# Mutating a minibinder against SNN1, step by step

The target was SNN1, a subunit of biogenesis of lysosome-related organelles complex 1, from Debaryomycetaceae.

Target sequence: MSVEGLHAIELAAHTLLSGSLDNLNENFDSLNQSQVIILTRLKIIEKRLSDYKQILEDNNINERELSDRFTKIKELRKRLDVCIKTLERVEQRVDRMNTKLDSN

Starting binder: DRLERRRRRIRETRRLLRSLEPGSPPARLLSKAIRGAELNVRASERLEDGDDDDLDEVEELLEEAVDAYDEAKRIYARLFD

Structure prediction before any mutation:
Amino acid sequence: MSVEGLHAIELAAHTLLSGSLDNLNENFDSLNQSQVIILTRLKIIEKRLSDYKQILEDNNINERELSDRFTKIKELRKRLDVCIKTLERVEQRVDRMNTKLDSN
Amino acid sequence: DRLERRRRRIRETRRLLRSLEPGSPPARLLSKAIRGAELNVRASERLEDGDDDDLDEVEELLEEAVDAYDEAKRIYARLFD
Repeated sequence: MSVEGLHAIELAAHTLLSGSLDNLNENFDSLNQSQVIILTRLKIIEKRLSDYKQILEDNNINERELSDRFTKIKELRKRLDVCIKTLERVEQRVDRMNTKLDSN
Repeated sequence: DRLERRRRRIRETRRLLRSLEPGSPPARLLSKAIRGAELNVRASERLEDGDDDDLDEVEELLEEAVDAYDEAKRIYARLFD
């Protein structure tokens, strides 16, 4: 491998890796923002449905369809909580990658 | 536009990869760097679409991209450090 060929490989790799870390941070920020917004909306919907369910129970009205929708919303919220925790773990990995590349 | 510049850089790097001996350390470096960049671009495309149903896919794409970049960084260090 010529010295000129090895330099081209180093330049290409460095350029691609360096630009990609900034894009990763942007993508993680965007993903986190989207997940937090959706989670907030789901918590609001869950609370409203819970209040409505309580009113129906106080008046001895059984609404199976409402209960099923409430259960589905709770499941979606739990999935988003898991996704947010996973994102925190991945962000820590990206932070370690940035530290290693910058310290070069 | 930003995405198109990133796609162009990937294409240019892939052309360079084709000139290398398959399986060699420089080829493995570029292959992993390209893989990570492609996954990252795909994640950006899903995020720009704004479809909330794709967020699980975006998370998976970004995890795979981080794995690919991590391996590429290790190979880079062995070749140029």

All structures and binding effects below were computed, and none has been checked by experiment.

## 1. F80→L

The first mutation, F80→L, shrank a residue in the binder's third helix that rested against the target's L6 and E10. According to the model, it likely diminished binding. The variant could not be placed reliably on the target, suggesting that leucine was a poor substitute for the broad aromatic ring. The starting design remained the baseline.

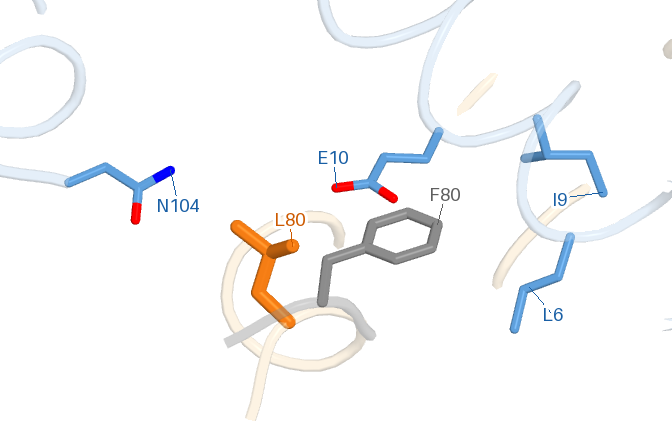
F80→L overlaid on the baseline pose, with the old side chain in gray, the new one in orange, and target residues L6, I9, E10 and N104 in blue. These views use one predicted model apiece and draw its polar contacts as dashes; the text follows the consensus of the predictions, so the two can differ.

## 2. L39→A

L39→A trimmed a side chain in the binder's second helix that had no consistent target contact. The variant seemed, in the predictions, to bind about as strongly as the baseline. Alanine made no lasting contact either, which probably explains the indifference. The baseline kept L39.

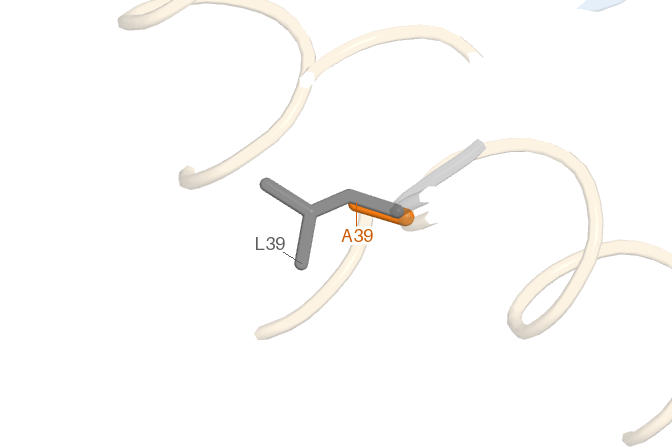
L39→A, with no target residue near enough to draw.

## 3. N40→L, L62→K and Y69→R

This step combined N40→L, L62→K and Y69→R. On the target, N27 had hydrogen-bonded with the asparagine, N27 and F28 had touched the leucine, and L17, S20, L24 and M97 had surrounded the tyrosine.

Relative to the baseline, the trio was predicted to bind worse and was dropped. No trustworthy binding arrangement emerged. Placing two positive charges against largely hydrophobic surface may have been costly, though no single mutation can be blamed.

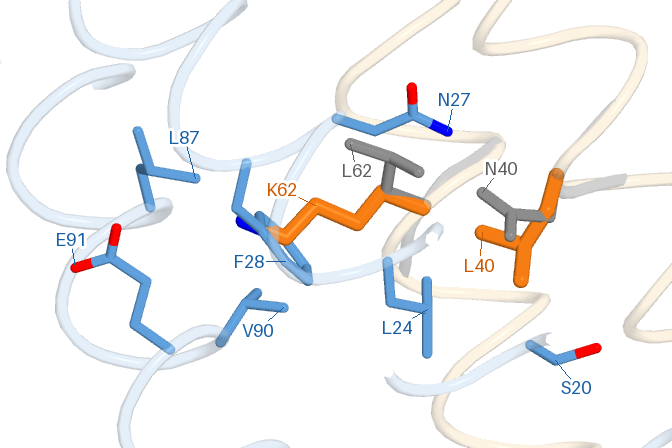
L62→K and N40→L overlaid on the baseline pose, near target residues including S20, L24, N27 and F28.

## 4. L62→M and D70→E

L62→M and D70→E both altered the binder's third helix. L62 lay against the target's N27 and F28, while D70 only grazed the target's M97. For this binder, the pair helped predicted binding and became the new baseline.

M62 kept leucine's partners and added the target's L24. E70 formed a salt bridge with the target's R93 and settled against M97. Longer side chains of similar chemistry may have closed small gaps, but their contributions were not separated.

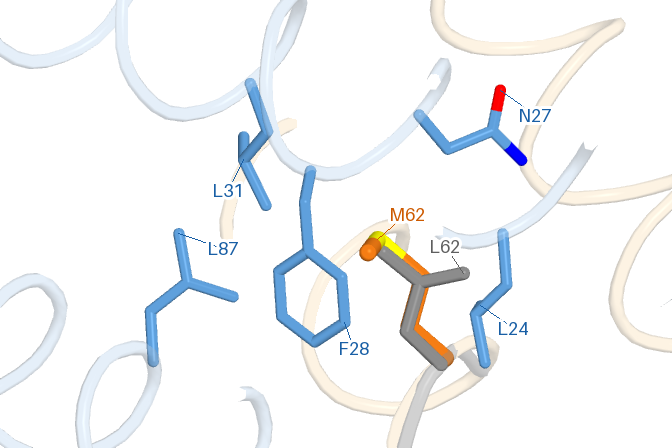
L62→M among target residues L24, N27, F28, L31 and L87.

## 5. I10→W

I10→W enlarged a residue in the binder's first helix that just brushed the target's L16. With this mutation, the binder was expected to grip far more loosely than the baseline. Its position on the target became uncertain, perhaps because the bulky ring crowded the interface or disturbed the binder's own helices. I10 stayed.

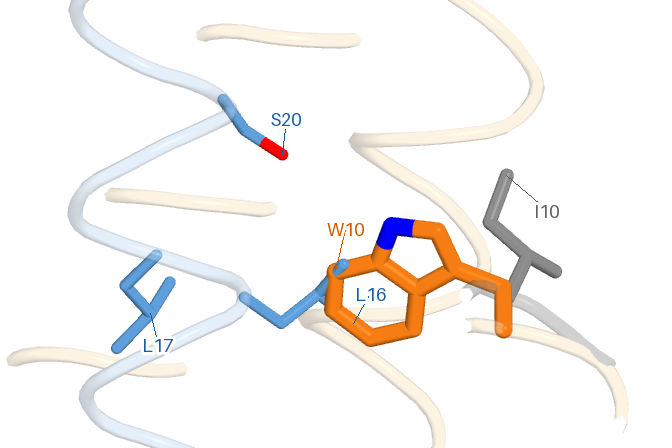
I10→W overlaid on the baseline pose, beside target residues L16, L17 and S20.

## 6. A33→V, E59→V and D81→H

Next came A33→V, E59→V and D81→H. The alanine had touched the target's L17, the glutamate had met its C83 and T86, and the aspartate had hydrogen-bonded to its N104. The model indicated that the combination likely weakened binding, and it was discarded. Without a dependable structure of the complex, the cause remained unclear.

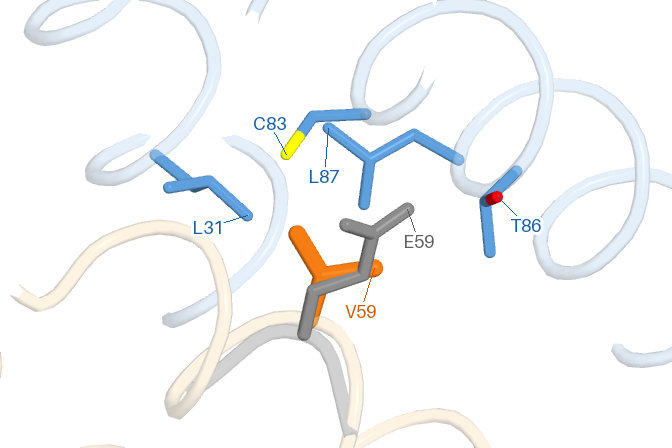
E59→V near target residues L31, C83, T86 and L87.

## 7. N40→T, L55→R and E59→R

This step made N40→T, L55→R and E59→R. N40 had hydrogen-bonded to the target's N27 and S20 backbone, L55 had leaned on the target's L31, S34 and I38, and E59 had met the target's C83 and T86. The variant appeared to bind more strongly in the model, and all three mutations entered the baseline.

T40 sat against the target's N23 and L24 and kept a backbone hydrogen bond to N27. R55 still touched the target's L31 and I38 and added a hydrogen bond to S34, while R59 made only slight contact. Arginine's long hydrocarbon stem and polar tip may suit the mixed surface facing position 55, but the gain belonged to the group.

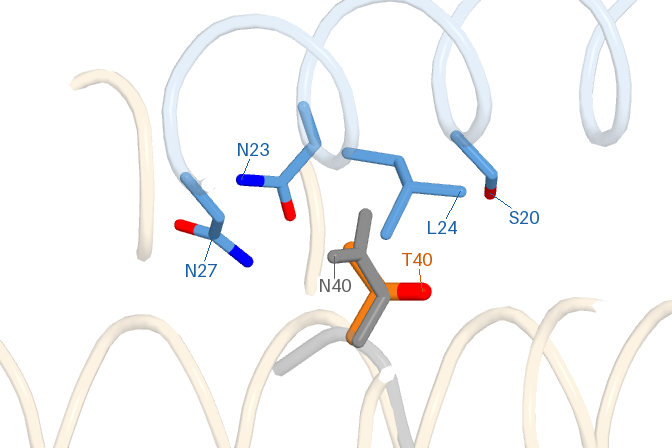
N40→T beside target residues S20, N23, L24 and N27.

## 8. R6→Y, S44→T and R55→N

R6→Y, S44→T and R55→N changed one residue in each binder helix. R6 had formed a salt bridge with the target's E26, S44 had hydrogen-bonded to the target's N23 and N27, and R55 had spanned the target's L31, S34 and I38. Compared with the baseline, predicted binding was far worse, so none was kept.

Y6 found hydrogen bonds to the target's S20 but lost the salt bridge. T44 let go of the target's N23, and N55 no longer reached its I38. Together, these losses plausibly outweighed the new bonds.

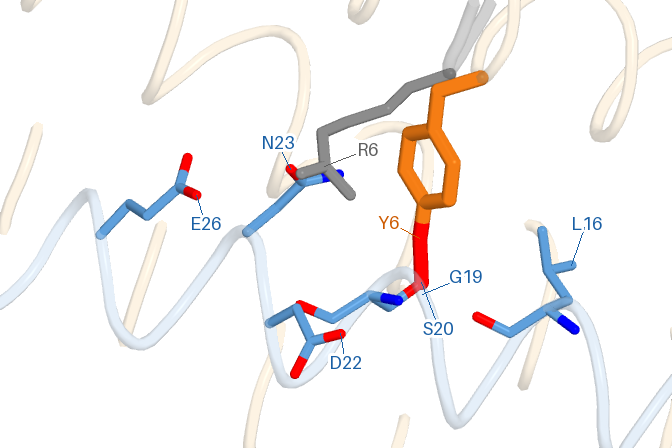
R6→Y near target residues including L16, G19, S20, N23 and E26.

## 9. L29→Q

L29→Q put an amide in the binder's second helix, where leucine had covered the target's A13. It severely hindered predicted binding and was rejected. The model found no convincing placement, possibly because glutamine's polar end fitted poorly in a nonpolar spot.

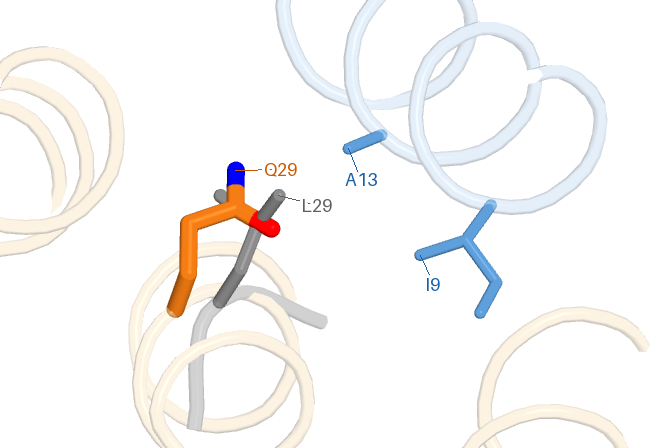
L29→Q beside target residues I9 and A13.

## 10. A37→L, L47→N and K73→Q

A37→L, L47→N and K73→Q arrived together. The alanine had touched the target's L16, and the leucine its N27, S30 and L31. The lysine had lain along the target's M97 and K100, hydrogen-bonding to the M97 backbone. Once these mutations were made, the computed grip was much looser, and the baseline stood.

L37 shifted to the target's S20, N47 hydrogen-bonded to the target's S30 but lost N27, and Q73 scarcely reached lysine's old partners. Poorer nonpolar packing at several sites is one possible explanation.

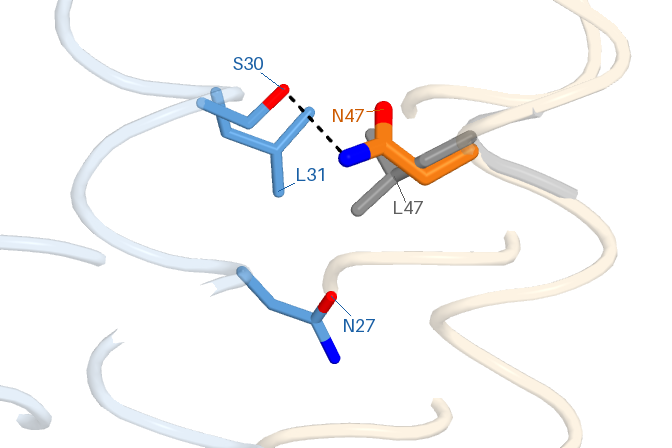
L47→N beside target residues N27, S30 and L31.

## 11. E70→W

E70→W replaced the glutamate that paired with the target's R93 and touched M97. By the model's estimate, it likely reduced binding, so E70 stayed. Tryptophan lay against the target's R96 and M97, but the salt bridge vanished and the binder's K73 lost its hold on M97. The ring apparently did not repay those losses.

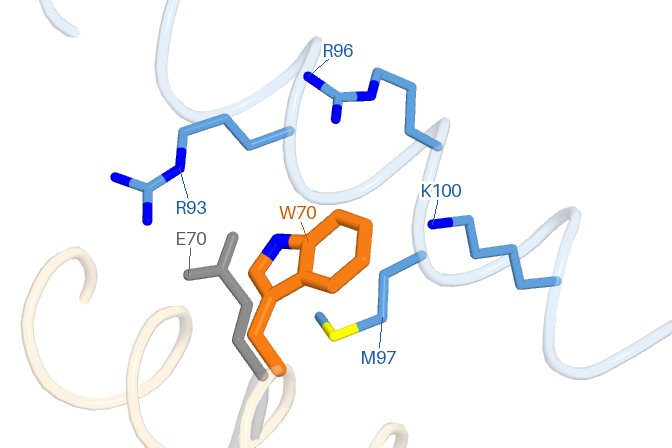
E70→W among target residues R93, R96, M97 and K100.

## 12. Y69→L

Y69→L shortened a binder residue that contacted the target's L17, S20, L21, L24 and M97. In the predictions, this variant seemed to bind more strongly than the baseline, and it took over that role.

Leucine retained only the target's L17, S20 and M97, while the binder's Y76 picked up the target's H14. The contacts alone did not explain the gain, though a compact hydrophobic side chain may sit more comfortably in this mostly nonpolar patch.

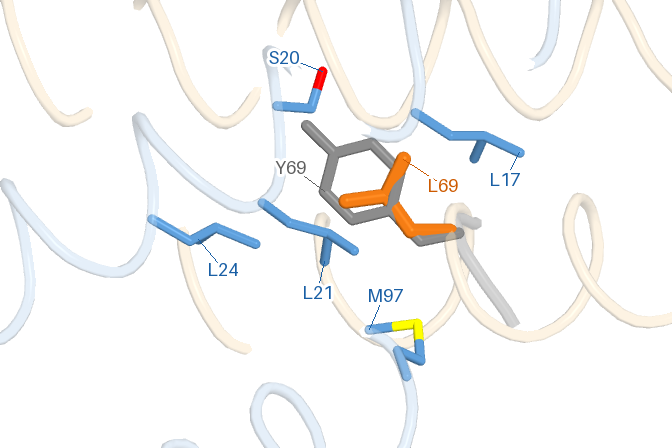
Y69→L among target residues L17, S20, L21, L24 and M97.

## 13. R55→D and E70→Y

R55→D reversed a charge facing the target's L31, S34 and I38, while E70→Y removed one facing its R93 and M97. Against the baseline, the modeled pair probably bound worse and was set aside.

D55 held only the target's L31, and Y70 only its M97. As in step 11, an aromatic residue at position 70 gave up the salt bridge, although the shorter reach at 55 could also have mattered.

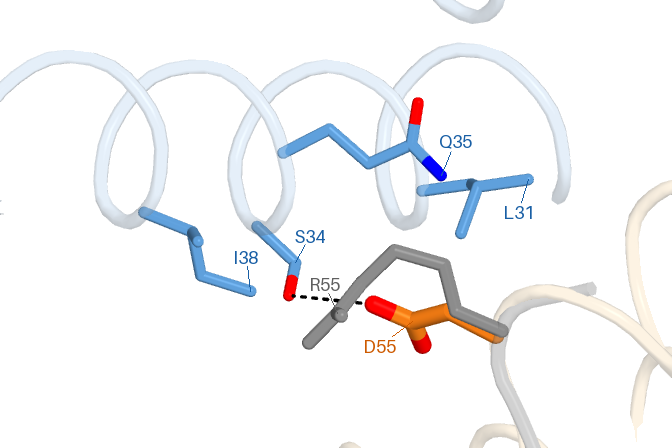
R55→D near target residues L31, S34, Q35 and I38.

## 14. D51→G

D51→G removed a side chain from a binder loop with no stable target contact. For this binder, the mutation was predicted to be neutral. Glycine also stayed clear of the target, presumably leaving the interface little affected, and it was not adopted.

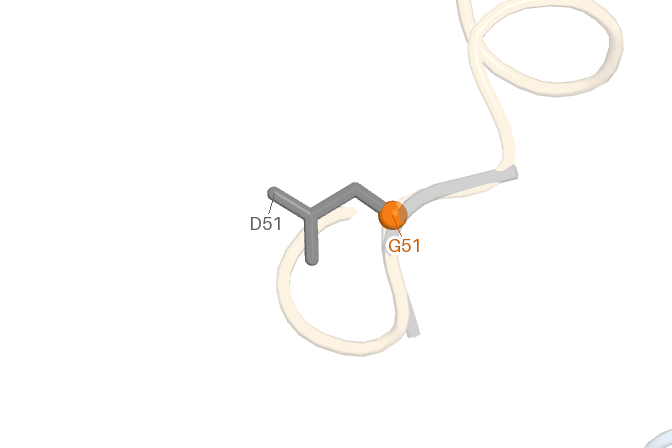
D51→G, with no target residue within drawing range.

## 15. T13→V, T40→N and R59→L

This step combined T13→V, the reversion T40→N, and R59→L. T13 touched the target's L16, and T40 met the target's N23, L24 and N27. In this baseline, R59 hydrogen-bonded to the target's Q35 and rested on C83 and T86. The mutated binder was expected to hold on about as tightly as the baseline, which was retained.

V13 kept the target's L16, N40 traded a hydrogen bond to the target's N27 for one to the S20 backbone, and L59 exchanged the target's Q35 for L87. These swaps may have roughly balanced.

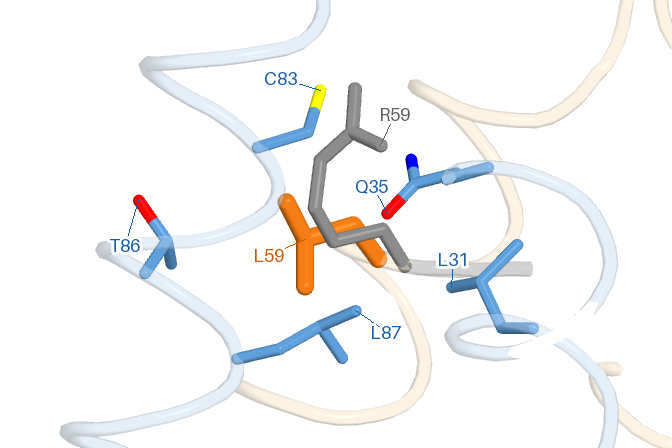
R59→L among target residues L31, Q35, C83, T86 and L87.

## 16. K73→V

K73→V put a short, branched side chain where lysine had met the target's M97, K100 and L101. The model suggested that it likely enhanced binding, and it joined the baseline.

Valine kept the same partners, and the binder's Y76 also reached L101, although a few contacts elsewhere disappeared. The site probably rewarded nonpolar packing, and removing a positive charge beside the target's K100 may have helped.

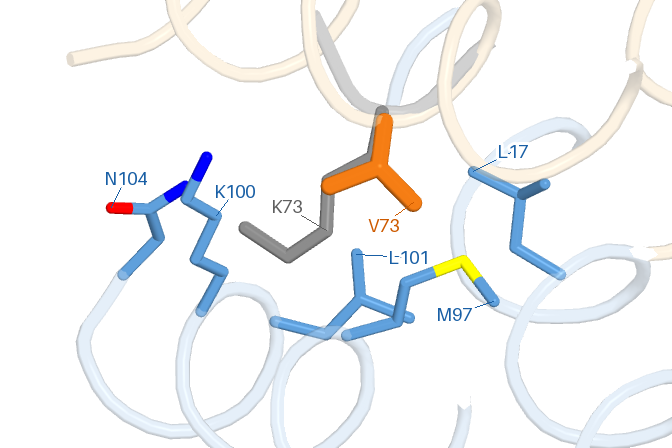
K73→V near target residues including M97, K100 and L101.

## 17. D81→S

D81→S altered the binder's C-terminal residue, which by now only skimmed the target's N104. The variant's computed binding looked about equal to the baseline's. Serine made the same glancing contact, suggesting that neither residue contributed much, and D81 stayed.

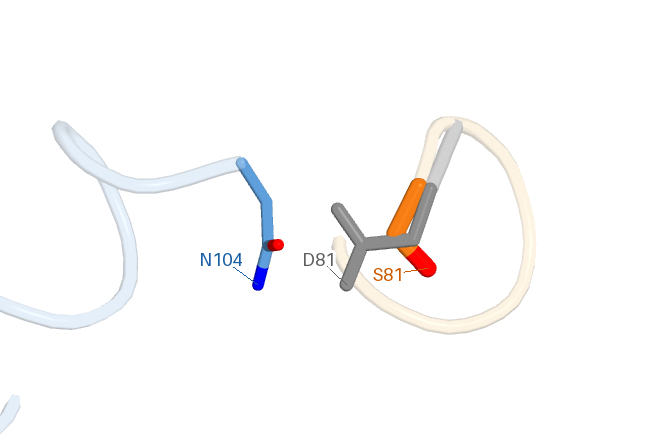
D81→S beside target residue N104.

## What the predictions favor against SNN1

The best design was the baseline from step 16, carrying N40→T, L55→R, E59→R, L62→M, Y69→L, D70→E and K73→V. It was predicted to bind far better than the starting design, with a confidently modeled interface.

Final binder: DRLERRRRRIRETRRLLRSLEPGSPPARLLSKAIRGAELTVRASERLEDGDDDDRDEVRELMEEAVDALEEAVRIYARLFD

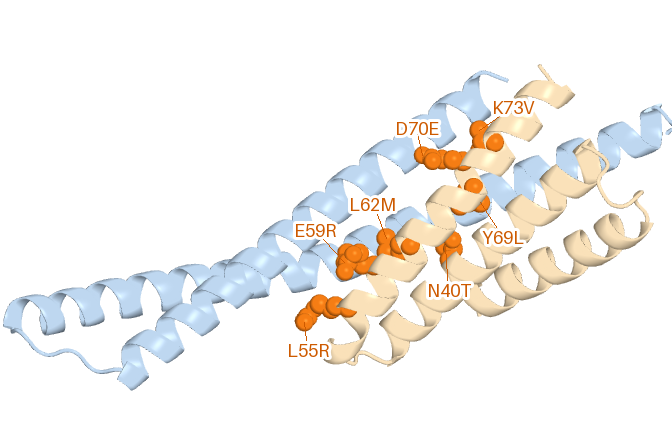
The final complex, with the target in pale blue, the binder in pale orange, and side chains that differ from the start as orange spheres.

The predictions favored a well-fitted hydrophobic face. On the binder, that meant aromatic F80 against the target's L6, I9 and E10, and nonpolar L29 against its A13. Compact L69 and V73 beside the target's M97 each helped alone, while flexible M62, on the target's L24 and F28, came in as part of a pair.

Around that face, the favored designs had long, charged side chains: R6 paired with the target's E26, E70 paired with its R93, and R55 reached across its L31 and S34. Small, polar T40 and S44 met the target's N23 and N27. Most of this evidence came from combined mutations, so the individual roles are less certain.

The predictions argued against tryptophan at binder position 10, a polar residue at 29, aromatics at 70 and a smaller side chain at 80. More tentatively, they disfavored positive charges at 62 and 69 and short polar residues at 55. Trimming side chains with little or no target contact, at 39, 51 and 81, offered no predicted benefit.